Editing a nanobody against a CheW-like protein

The target is a CheW-like domain-containing protein from Nitrosomonas, possibly just one domain of it: MYAGWGYSLVLTAQSGQNIQKTSSTIPVLGITVNEERWLIPMRDIKEILLVPSITPVFLTQPWFLGVVNIRGIIYGVSDLNAYLNKEPVNINVKTRIFLLASYLGTGYALLAENMLGIRDLTEFTLQSDSKDQQPVVAAQYQDRQNRYWRMLNLPALMQLDSFLDVSR

The starting binder is a nanobody of 120 residues: QVQLQESGGGLVQAGGSLRLSCAASGRINSNYIFAWFRQTPGKEREFVAAIGLRGGTTLYADSVKGRLTISRGNAKNTVSLQMNVLKPDDTAVYYCAAEDALGADDFDYWGQGTQVTVSS

The predicted pose of the binder on its target:
């Protein structure tokens, strides 16, 4: 419901109306998940960091890697690949965690395989008929090179009990 | 355009310590990550440690945890690698490298390297 509202606003901004068009400022971050291309609205991201040492927590789901302390705030780190039943991310110097913006919930972080840079969503073409039915996919886009991208729906993810309840 | 210059290499006895430094110049922003790599002849470069300028988060290779410490240097845009309890296996050319944390490319900028030699 909330994600649908946000999706609607993004489409309105892209459809070339007056005020949103003049900004040319719908910044999104490209990442990979299971080697597939995803976009995340920059407003959903608080911070992007190297993966620090993660402290495991017993009796939690395999995709919940544990906790980290970032400047005094404890963040739970989840492997989005593993949560989606894909191969777990191999942590290396190219791996990042991104801290979710506070309005989505305090103390949540996700693991991303690779960064693909900041992009402007107005340069993408919305695909009106996506075959991807996952609730964490807000929309599907094509870039100017005809590559397909999925928009990550973080508000929807943060409504899922299967994600929020890390216990096993 | 970013240029990196390593310093602090040299010869040290096993069990000793060295402190490497990397000075960066050019267009650097707070999203940059600095790393140390090392290479012995005939082998691929091996990741050693990294530090993000934003937030100061660090990452270490398992082989160096507890012995090597990466930190920001006192001078602007400098990074240090404190190397303690050195072993002959640590002998290598150490390279400083940098990349934009948000970008798609692997480490774009590399220093010329500094030799570290650990004698028995």
């Amino acid at each position: 419901m909330y994600a649908g509202w946000g999706y609607s606003l993004v489409l309105t901004a892209q459809s070339g109306q007056n005020i949103q068009k003049t900004s040319s400022t719908i910044p999104v971050l490209g990442i990979t998940v299971n080697e597939e291309r995803w976009l995340i609205p920059m407003r959903d991201i608080k911070e992007i960091l190297l993966v620090p040492s993660i402290t495991p927590v017993f009796l939690t789901q395999p995709w919940f890697l544990g906790v980290v302390n970032i400047r005094g705030i404890i963040y739970g780190v989840s492997d989005l690949n593993a949560y989606l039943n894909k191969e777990p991310v191999n942590i290396n110097v190219k791996t990042r965690i991104f801290l979710l913006a506070s309005y989505l919930g305090t103390g949540y972080a996700l693991l991303a395989e690779n960064m693909l840079g900041i992009r402007d969503l107005t340069e993408f073409t919305l695909q009106s008929d996506s075959k991807d039915q996952q609730p964490v996919v807000a929309a599907q886009y094509q870039d100017r090179q005809n590559r397909y991208w999925r928009m990550l729906n973080l508000p929807a993810l943060m409504q899922l009990d299967s994600f929020l309840d890390v216990s096993r | 355009q970013v240029q990196l210059q390593e310093s602090g290499g040299g010869l040290v006895q096993a069990g000793g310590s060295l402190r490497l430094s990397c000075a960066a110049s050019g267009r650097i922003n707070s999203n940059y990550i600095f790393a140390w790599f090392r290479q012995t002849p005939g082998k691929e470069r091996e990741f050693v440690a990294a530090i993000g300028l934003r937030g100061g988060t660090t990452l270490y290779a398992d082989s160096v945890k507890g012995r090597l410490t990466i930190s920001r240097g006192n001078a602007k845009n400098t990074v240090s690698l404190q190397m303690n309890v050195l072993k002959p296996d640590d002998t290598a050319v150490y390279y400083c490298a940098a990349e934009d944390a948000l970008g798609a490319d692997d480490f774009d900028y590399w220093g010329q390297g500094t030799q570290v030699t650990v004698s028995s």

The site centres on two target strands, Lys46 to Leu50 and Leu116 to Ile118, with Val93, Lys94 and Arg96 nearby. The binder meets it mainly through its CDR2 and CDR3 loops. Numbering runs sequentially along each chain, not by an antibody scheme. All structures and binding effects here are predicted by computer, not measured. Each step edits the parent, the best binder so far.

What does Thr57Ser/Leu59Ile/Leu102Tyr do? In CDR2, Thr57 rests on target Leu50 and Pro52, and Leu59 on Val93. In CDR3, Leu102 lies against target Ile48 and Ile118, its backbone hydrogen-bonded to that of Gly117. Computed binding goes up, and this becomes the parent. The binder shifts, and Tyr102 keeps the old contacts while reaching target Leu29 and Met42. Ile59 moves onto Leu50, Ser57 only grazes the strand, and binder Arg54 gains a salt bridge to Glu47. The ring plausibly covers more hydrophobic surface, though the edits share the credit.

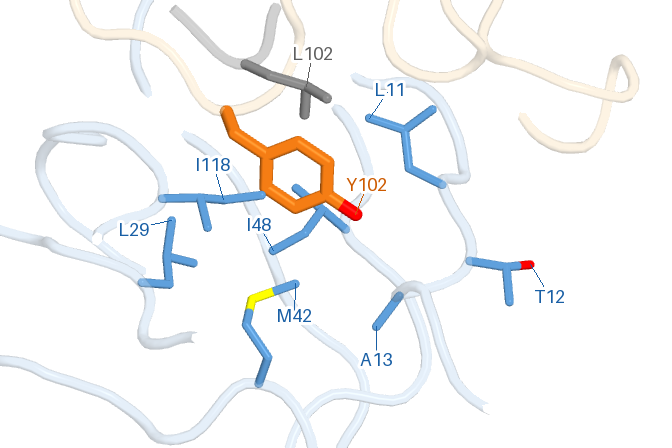
Leu102Tyr, old side chain gray and new orange, with target residues including Leu29, Met42, Ile48 and Ile118 in blue. Here and below, any dashes link polar atoms that lie close in one sampled model; the text counts only contacts that most of the models share.

How about Asp100Gln, at a CDR3 residue with no steady hold on the target? Computed binding goes down, so Asp100 stays. Gln100 just brushes target Arg96, the binder moves, and Tyr102 loses Met42. The longer side chain may unsettle the loop.

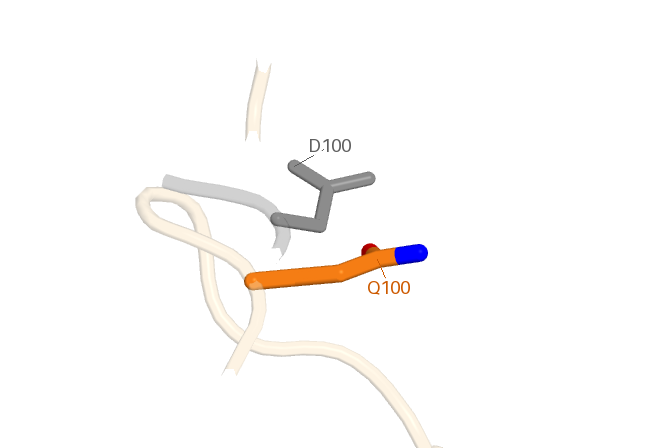
Asp100Gln, with no target residue close enough to draw.

Gly52 in CDR2 also lacks a steady contact, so what follows from Gly52Leu? Up goes computed binding, and the edit is carried forward. Leu52 settles against target Ile48 and Leu50. Burying that nonpolar surface apparently outweighs the Arg54 salt bridge, which is lost as the binder repositions.

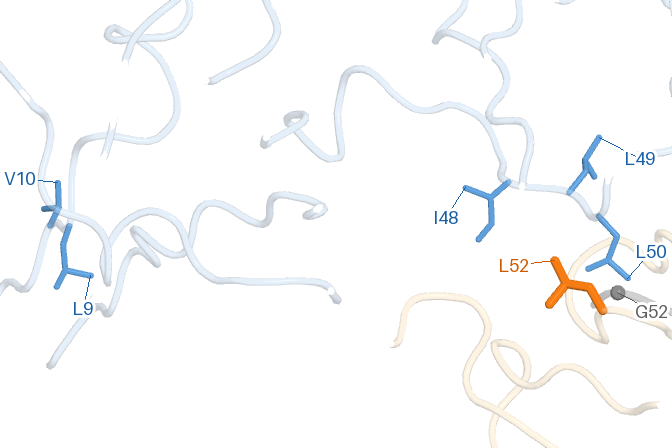
Gly52Leu beside target Ile48, Leu49 and Leu50.

What of Leu52Tyr/Tyr102Thr/Gly103Ala? Leu52 and Tyr102 both lean on target Ile48 and its hydrophobic neighbours, while Gly103 skims Met115 and Gly117. Computed binding goes down sharply, and the parent stands. No reliable binding arrangement emerges. Threonine may be too small to replace the ring, but any of the edits could be responsible.

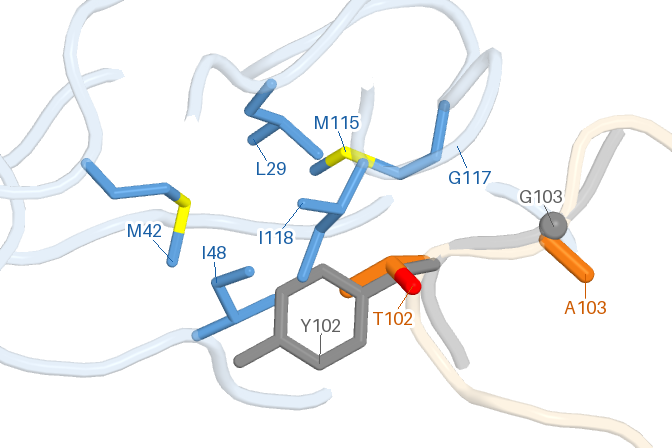
Tyr102Thr/Gly103Ala with target Leu29, Met42, Ile48, Met115, Gly117 and Ile118.

Where does Gly55Val lead, given that this CDR2 glycine lightly touches target Glu47 and Arg71? Computed binding goes down, and the edit is set aside. Val55 presses on target Glu47 and Leu49, but binder Leu52 lets go of Ile48. Perhaps the loop cannot seat both side chains well at once.

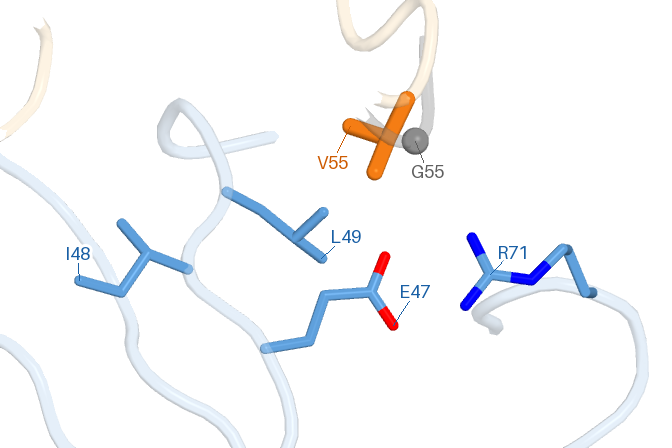
Gly55Val near target Glu47, Ile48, Leu49 and Arg71.

And Asp100Asn, with Asp100 still free of steady contacts? Computed binding hardly moves, and the parent is kept. Asn100 likewise finds no partner. Since asparagine removes the charge at about the same size, glutamine's trouble was more likely its length.

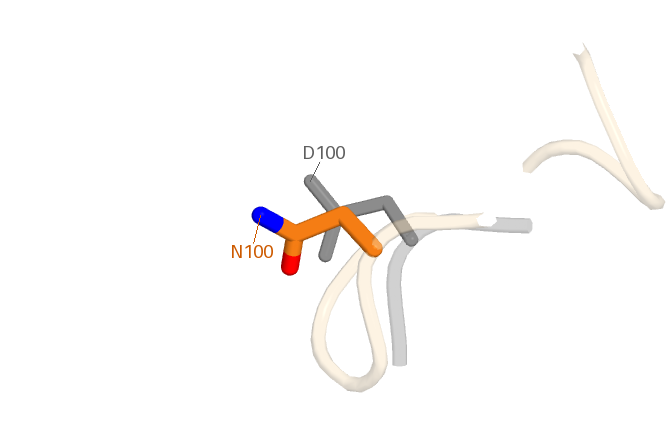
Asp100Asn, with no target residue within drawing range.

What happens with Gly103Tyr, where the glycine skims target Met115 and Gly117? Computed binding goes down, so Gly103 remains. Tyr103 lies on target Leu116 and Gly117. Binder Ala104 is displaced from Leu116 to Met115, where it forms a backbone hydrogen bond, and Leu52 loses Ile48. The new contacts seem to come at the expense of a better existing fit.

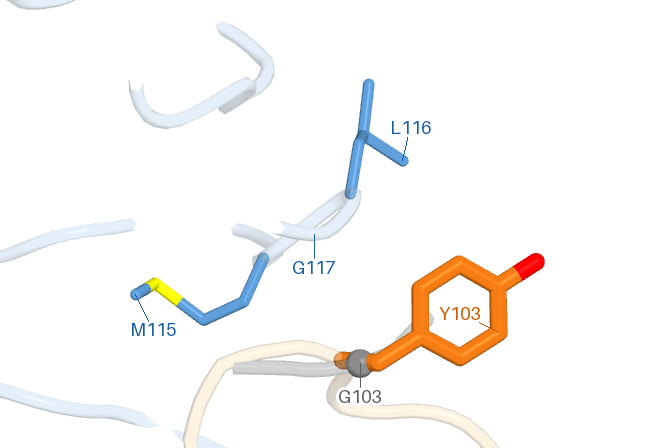
Gly103Tyr against target Met115, Leu116 and Gly117.

How does Ser57Met/Ala101Leu/Asp106Tyr fare? Ser57 now touches target Leu49 and hydrogen-bonds to the Leu50 backbone. In CDR3, the Ala101 backbone bonds to Arg96, and Asp106 grazes Lys94. The edits send computed binding down and are dropped. Met57 covers target Leu49, Leu50 and Pro52, Leu101 meets Ile48 and Arg96, and Tyr106 rests on Lys94. But the binder shifts and both hydrogen bonds disappear, as do Tyr102's bond to Gly117, its contact with Leu29, and Leu52's with Ile48. Added bulk probably cannot repay those losses.

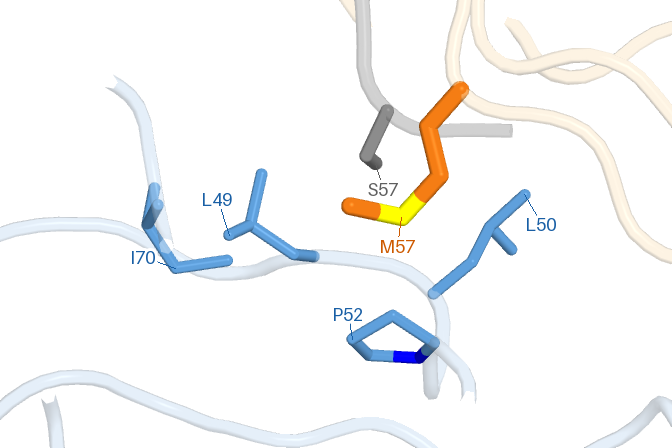
Ser57Met with target Leu49, Leu50, Pro52 and Ile70.

What about Ile59Asn/Gly103Trp/Ala104Lys? Ile59 nestles among target Leu50, Val51 and Val93, Gly103 passes close to Met115 and Gly117, and Ala104 sits on Leu116. Computed binding goes far down, leaving the parent in place. The complex cannot be modelled with confidence. Polar groups on nonpolar patches and a large ring in place of glycine are all plausible causes.

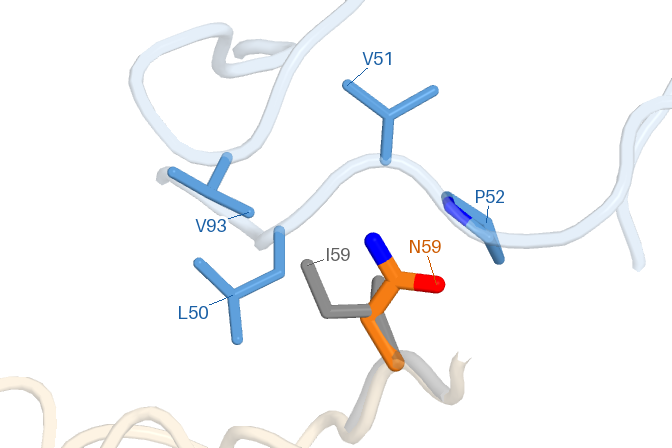
Ile59Asn, laid onto the parent's pose, with target Leu50, Val51, Pro52 and Val93.

What comes of Gly55Ala/Tyr102Phe/Gly103Ser? The glycines make only glancing contacts, while Tyr102 spans target Leu29, Met42, Ile48 and Ile118. Computed binding goes down steeply, and none of the edits is kept. Phe102 retains the tyrosine's contacts, and Ala55 and Ser103 touch the target only lightly, so the contacts do not explain the fall. The missing hydroxyl or lost glycine flexibility might matter.

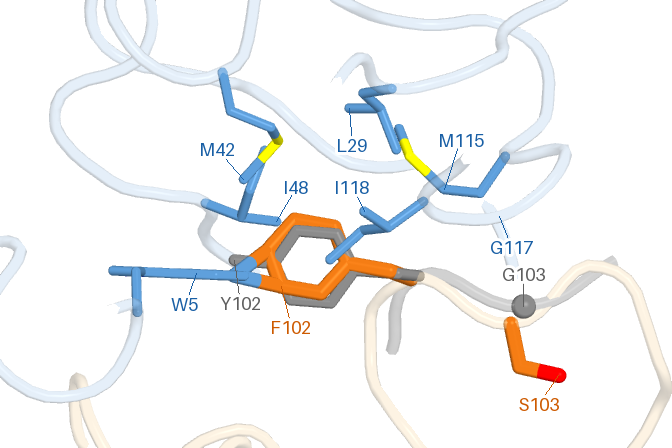
Tyr102Phe/Gly103Ser with target residues including Leu29, Met42, Ile48 and Gly117.

How does Leu52Gly/Gly55Val/Asp105Gly turn out? Leu52 rests on target Ile48 and Leu50, Gly55 grazes Glu47 and Arg71, and Asp105 in CDR3 brushes Lys94. Computed binding goes up, giving a new parent. Val55 and binder Arg54 both lie on target Leu49, Arg54 regains its salt bridge to Glu47, and binder Ile33 reaches Arg96. Gly52 and Gly105 make only faint contact. Ser57 gives up Leu49, and Tyr102 loses Leu29 and its Gly117 bond. Valine may suit position 55 once Leu52 is gone, although Gly105 could also contribute.

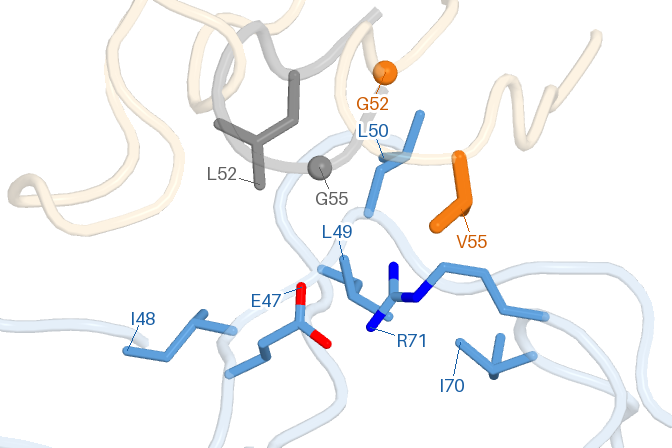
Leu52Gly/Gly55Val along target Glu47 to Leu50, with Ile70 and Arg71.

What does Ala50Trp/Ala104Leu/Phe107Trp bring? Binder Ala50 in CDR2 is just in reach of target Leu50 and Val93, Ala104 sits on Leu116, and Phe107 in CDR3 on Val93. Down goes computed binding, by a wide margin, and the parent is unchanged. The binder has no dependable placement. Every edit adds volume, so crowding is a reasonable guess.

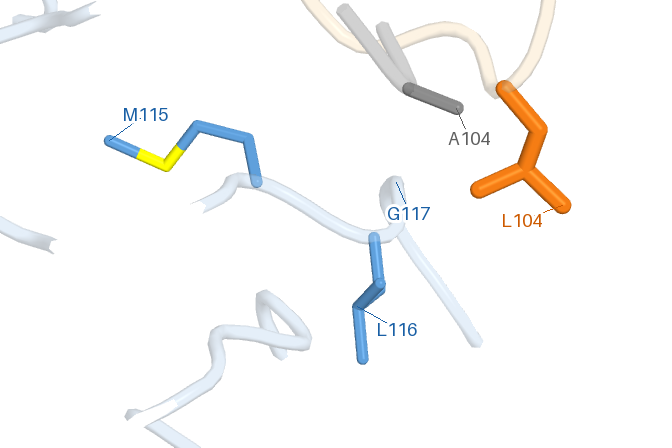
Ala104Leu beside target Met115, Leu116 and Gly117.

And Ile33Met/Ala50Ile/Ala104Glu? Ile33 in CDR1 contacts target Leu50 and Arg96, while the alanines sit as before. Computed binding goes down heavily, and the edits are discarded. Met33 and Glu104 keep the old partners, and Ile50 meets target Leu50 and Val93 more fully, but binder Ser57 trades its hydrogen bond for simple contact with Leu50. That loss, or a charge against nonpolar Leu116, may be costly.

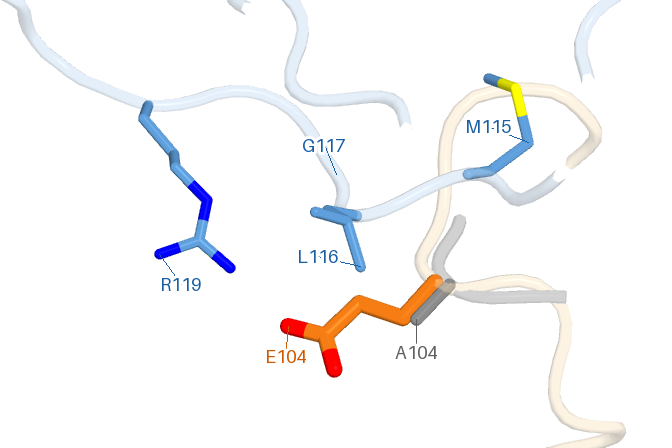
Ala104Glu with target Met115, Leu116, Gly117 and Arg119.

Asp106 now forms a salt bridge with target Lys94, so what does Asp106Glu do? Computed binding stays about level, and Asp106 is retained. Glu106 makes the same bridge, presumably because the flexible lysine accommodates either length.

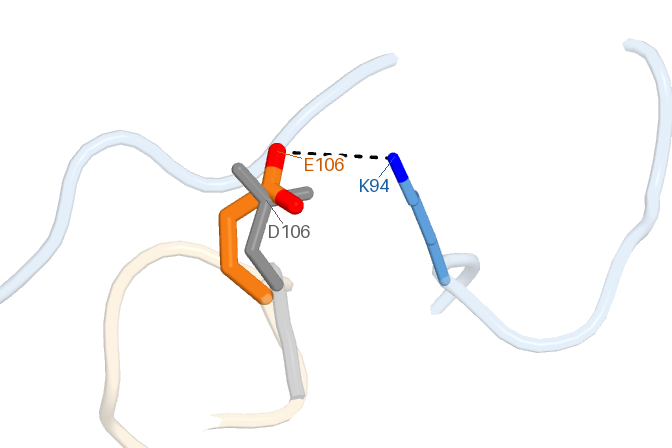
Asp106Glu with target Lys94.

What happens with Ile33Phe/Ala101Gly/Gly105Tyr? Ile33 leans on target Leu50 and Arg96, the Ala101 backbone bonds to Arg96, and Gly105 skims Lys94 and Met115. Computed binding goes a long way down, so the parent holds. No trustworthy complex is predicted. The rings may crowd the interface, or Gly101 may loosen the loop.

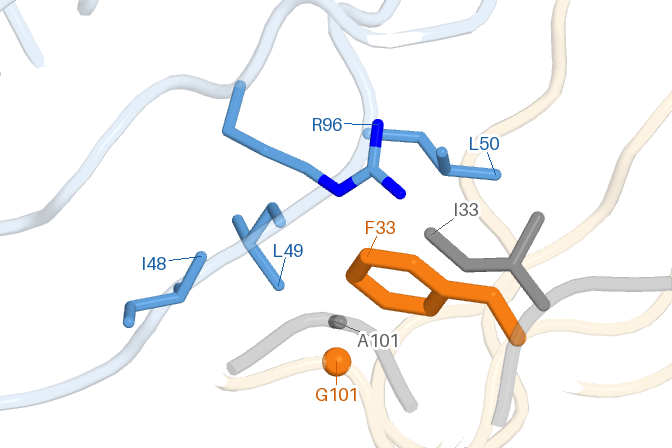
Ile33Phe/Ala101Gly with target Ile48, Leu49, Leu50 and Arg96.

How about Thr58Val/Asp106Trp/Phe107Ile? Thr58 in CDR2 grazes target Val51, Asp106 pairs with Lys94, and Phe107 covers Val93. These edits take computed binding down sharply and are not kept. Val58 merely brushes target Leu50, Trp106 cannot form the salt bridge, Ile107 has no steady contact, and binder Arg54 leaves Leu49. Releasing both Val93 and Lys94 probably loosens this side of the interface.

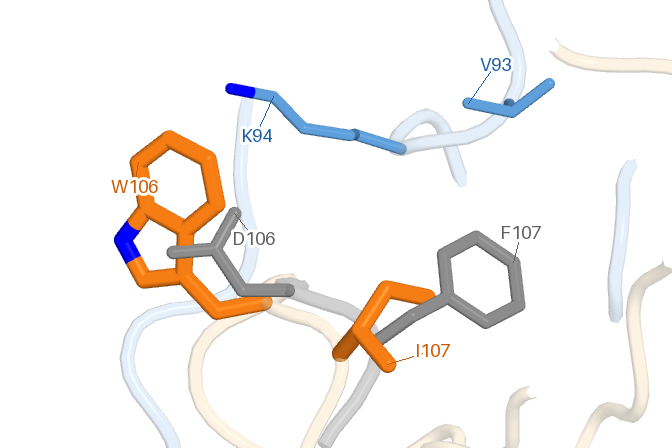
Asp106Trp/Phe107Ile near target Val93 and Lys94.

What follows from Ala50Ser/Thr58Ile/Gly105Ser? The old residues all touch the target lightly: Ala50 at Leu50 and Val93, Thr58 at Val51, and Gly105 at Lys94 and Met115. Computed binding goes down markedly, and the parent stays. The model finds no convincing placement, which such faint contacts do not explain.

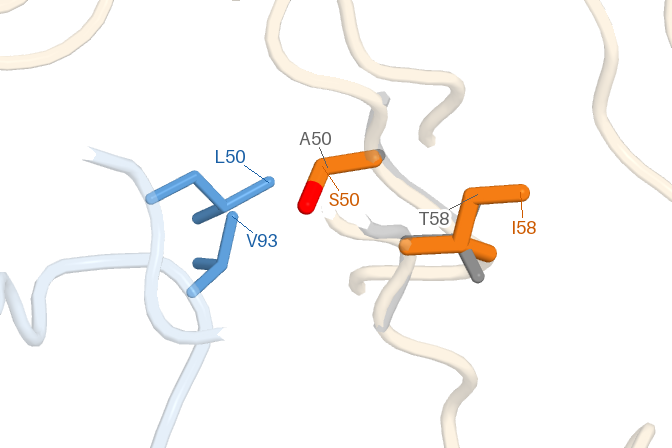
Ala50Ser/Thr58Ile, laid onto the parent's pose, with target Leu50 and Val93.

The best design overall carries Gly55Val/Thr57Ser/Leu59Ile/Leu102Tyr/Asp105Gly, with position 52 back to glycine. Its computed binding is far above that of the start, and its interface is confidently predicted.

Its sequence is: QVQLQESGGGLVQAGGSLRLSCAASGRINSNYIFAWFRQTPGKEREFVAAIGLRVGSTIYADSVKGRLTISRGNAKNTVSLQMNVLKPDDTAVYYCAAEDAYGAGDFDYWGQGTQVTVSS

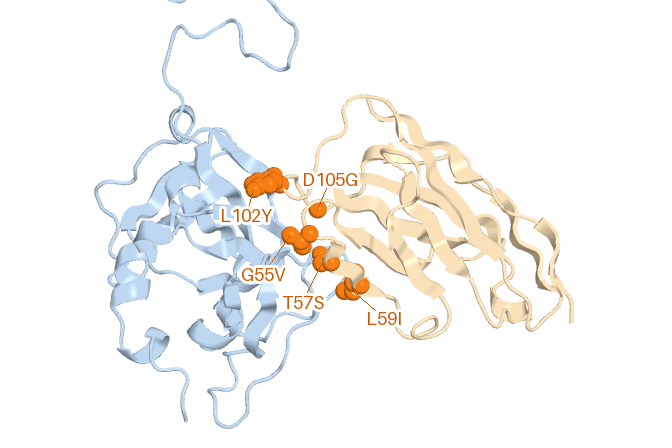
The final complex, target pale blue and binder pale orange, with side chains that differ from the start as orange spheres.

So what does this target want? The predictions favor a hydrophobic core, with binder Tyr102 on target Met42, Ile48 and Ile118, also hydrogen-bonded to the Ile48 backbone. Branched nonpolar residues at binder positions 33, 55 and 59 cover target Leu49 to Val51, where Ser57 adds a hydrogen bond to the Leu50 backbone. Binder Phe47 and Phe107 cover Val93, and little Ala104 sits on Leu116.

Around that core, the predictions favor complementary charges: binder Arg54 for target Glu47, Glu99 for Arg96, and either acidic residue at 106 for Lys94. The Ala101 backbone also holds Arg96. They disfavor glutamine at binder position 100, tyrosine at 103, and Val55 alongside Leu52. Every variant that replaces Ala50, Gly103 or Ala104 scores lower, though mostly in company with other edits, so these positions are best kept small. Above all, they disfavor added bulk that displaces contacts already in place.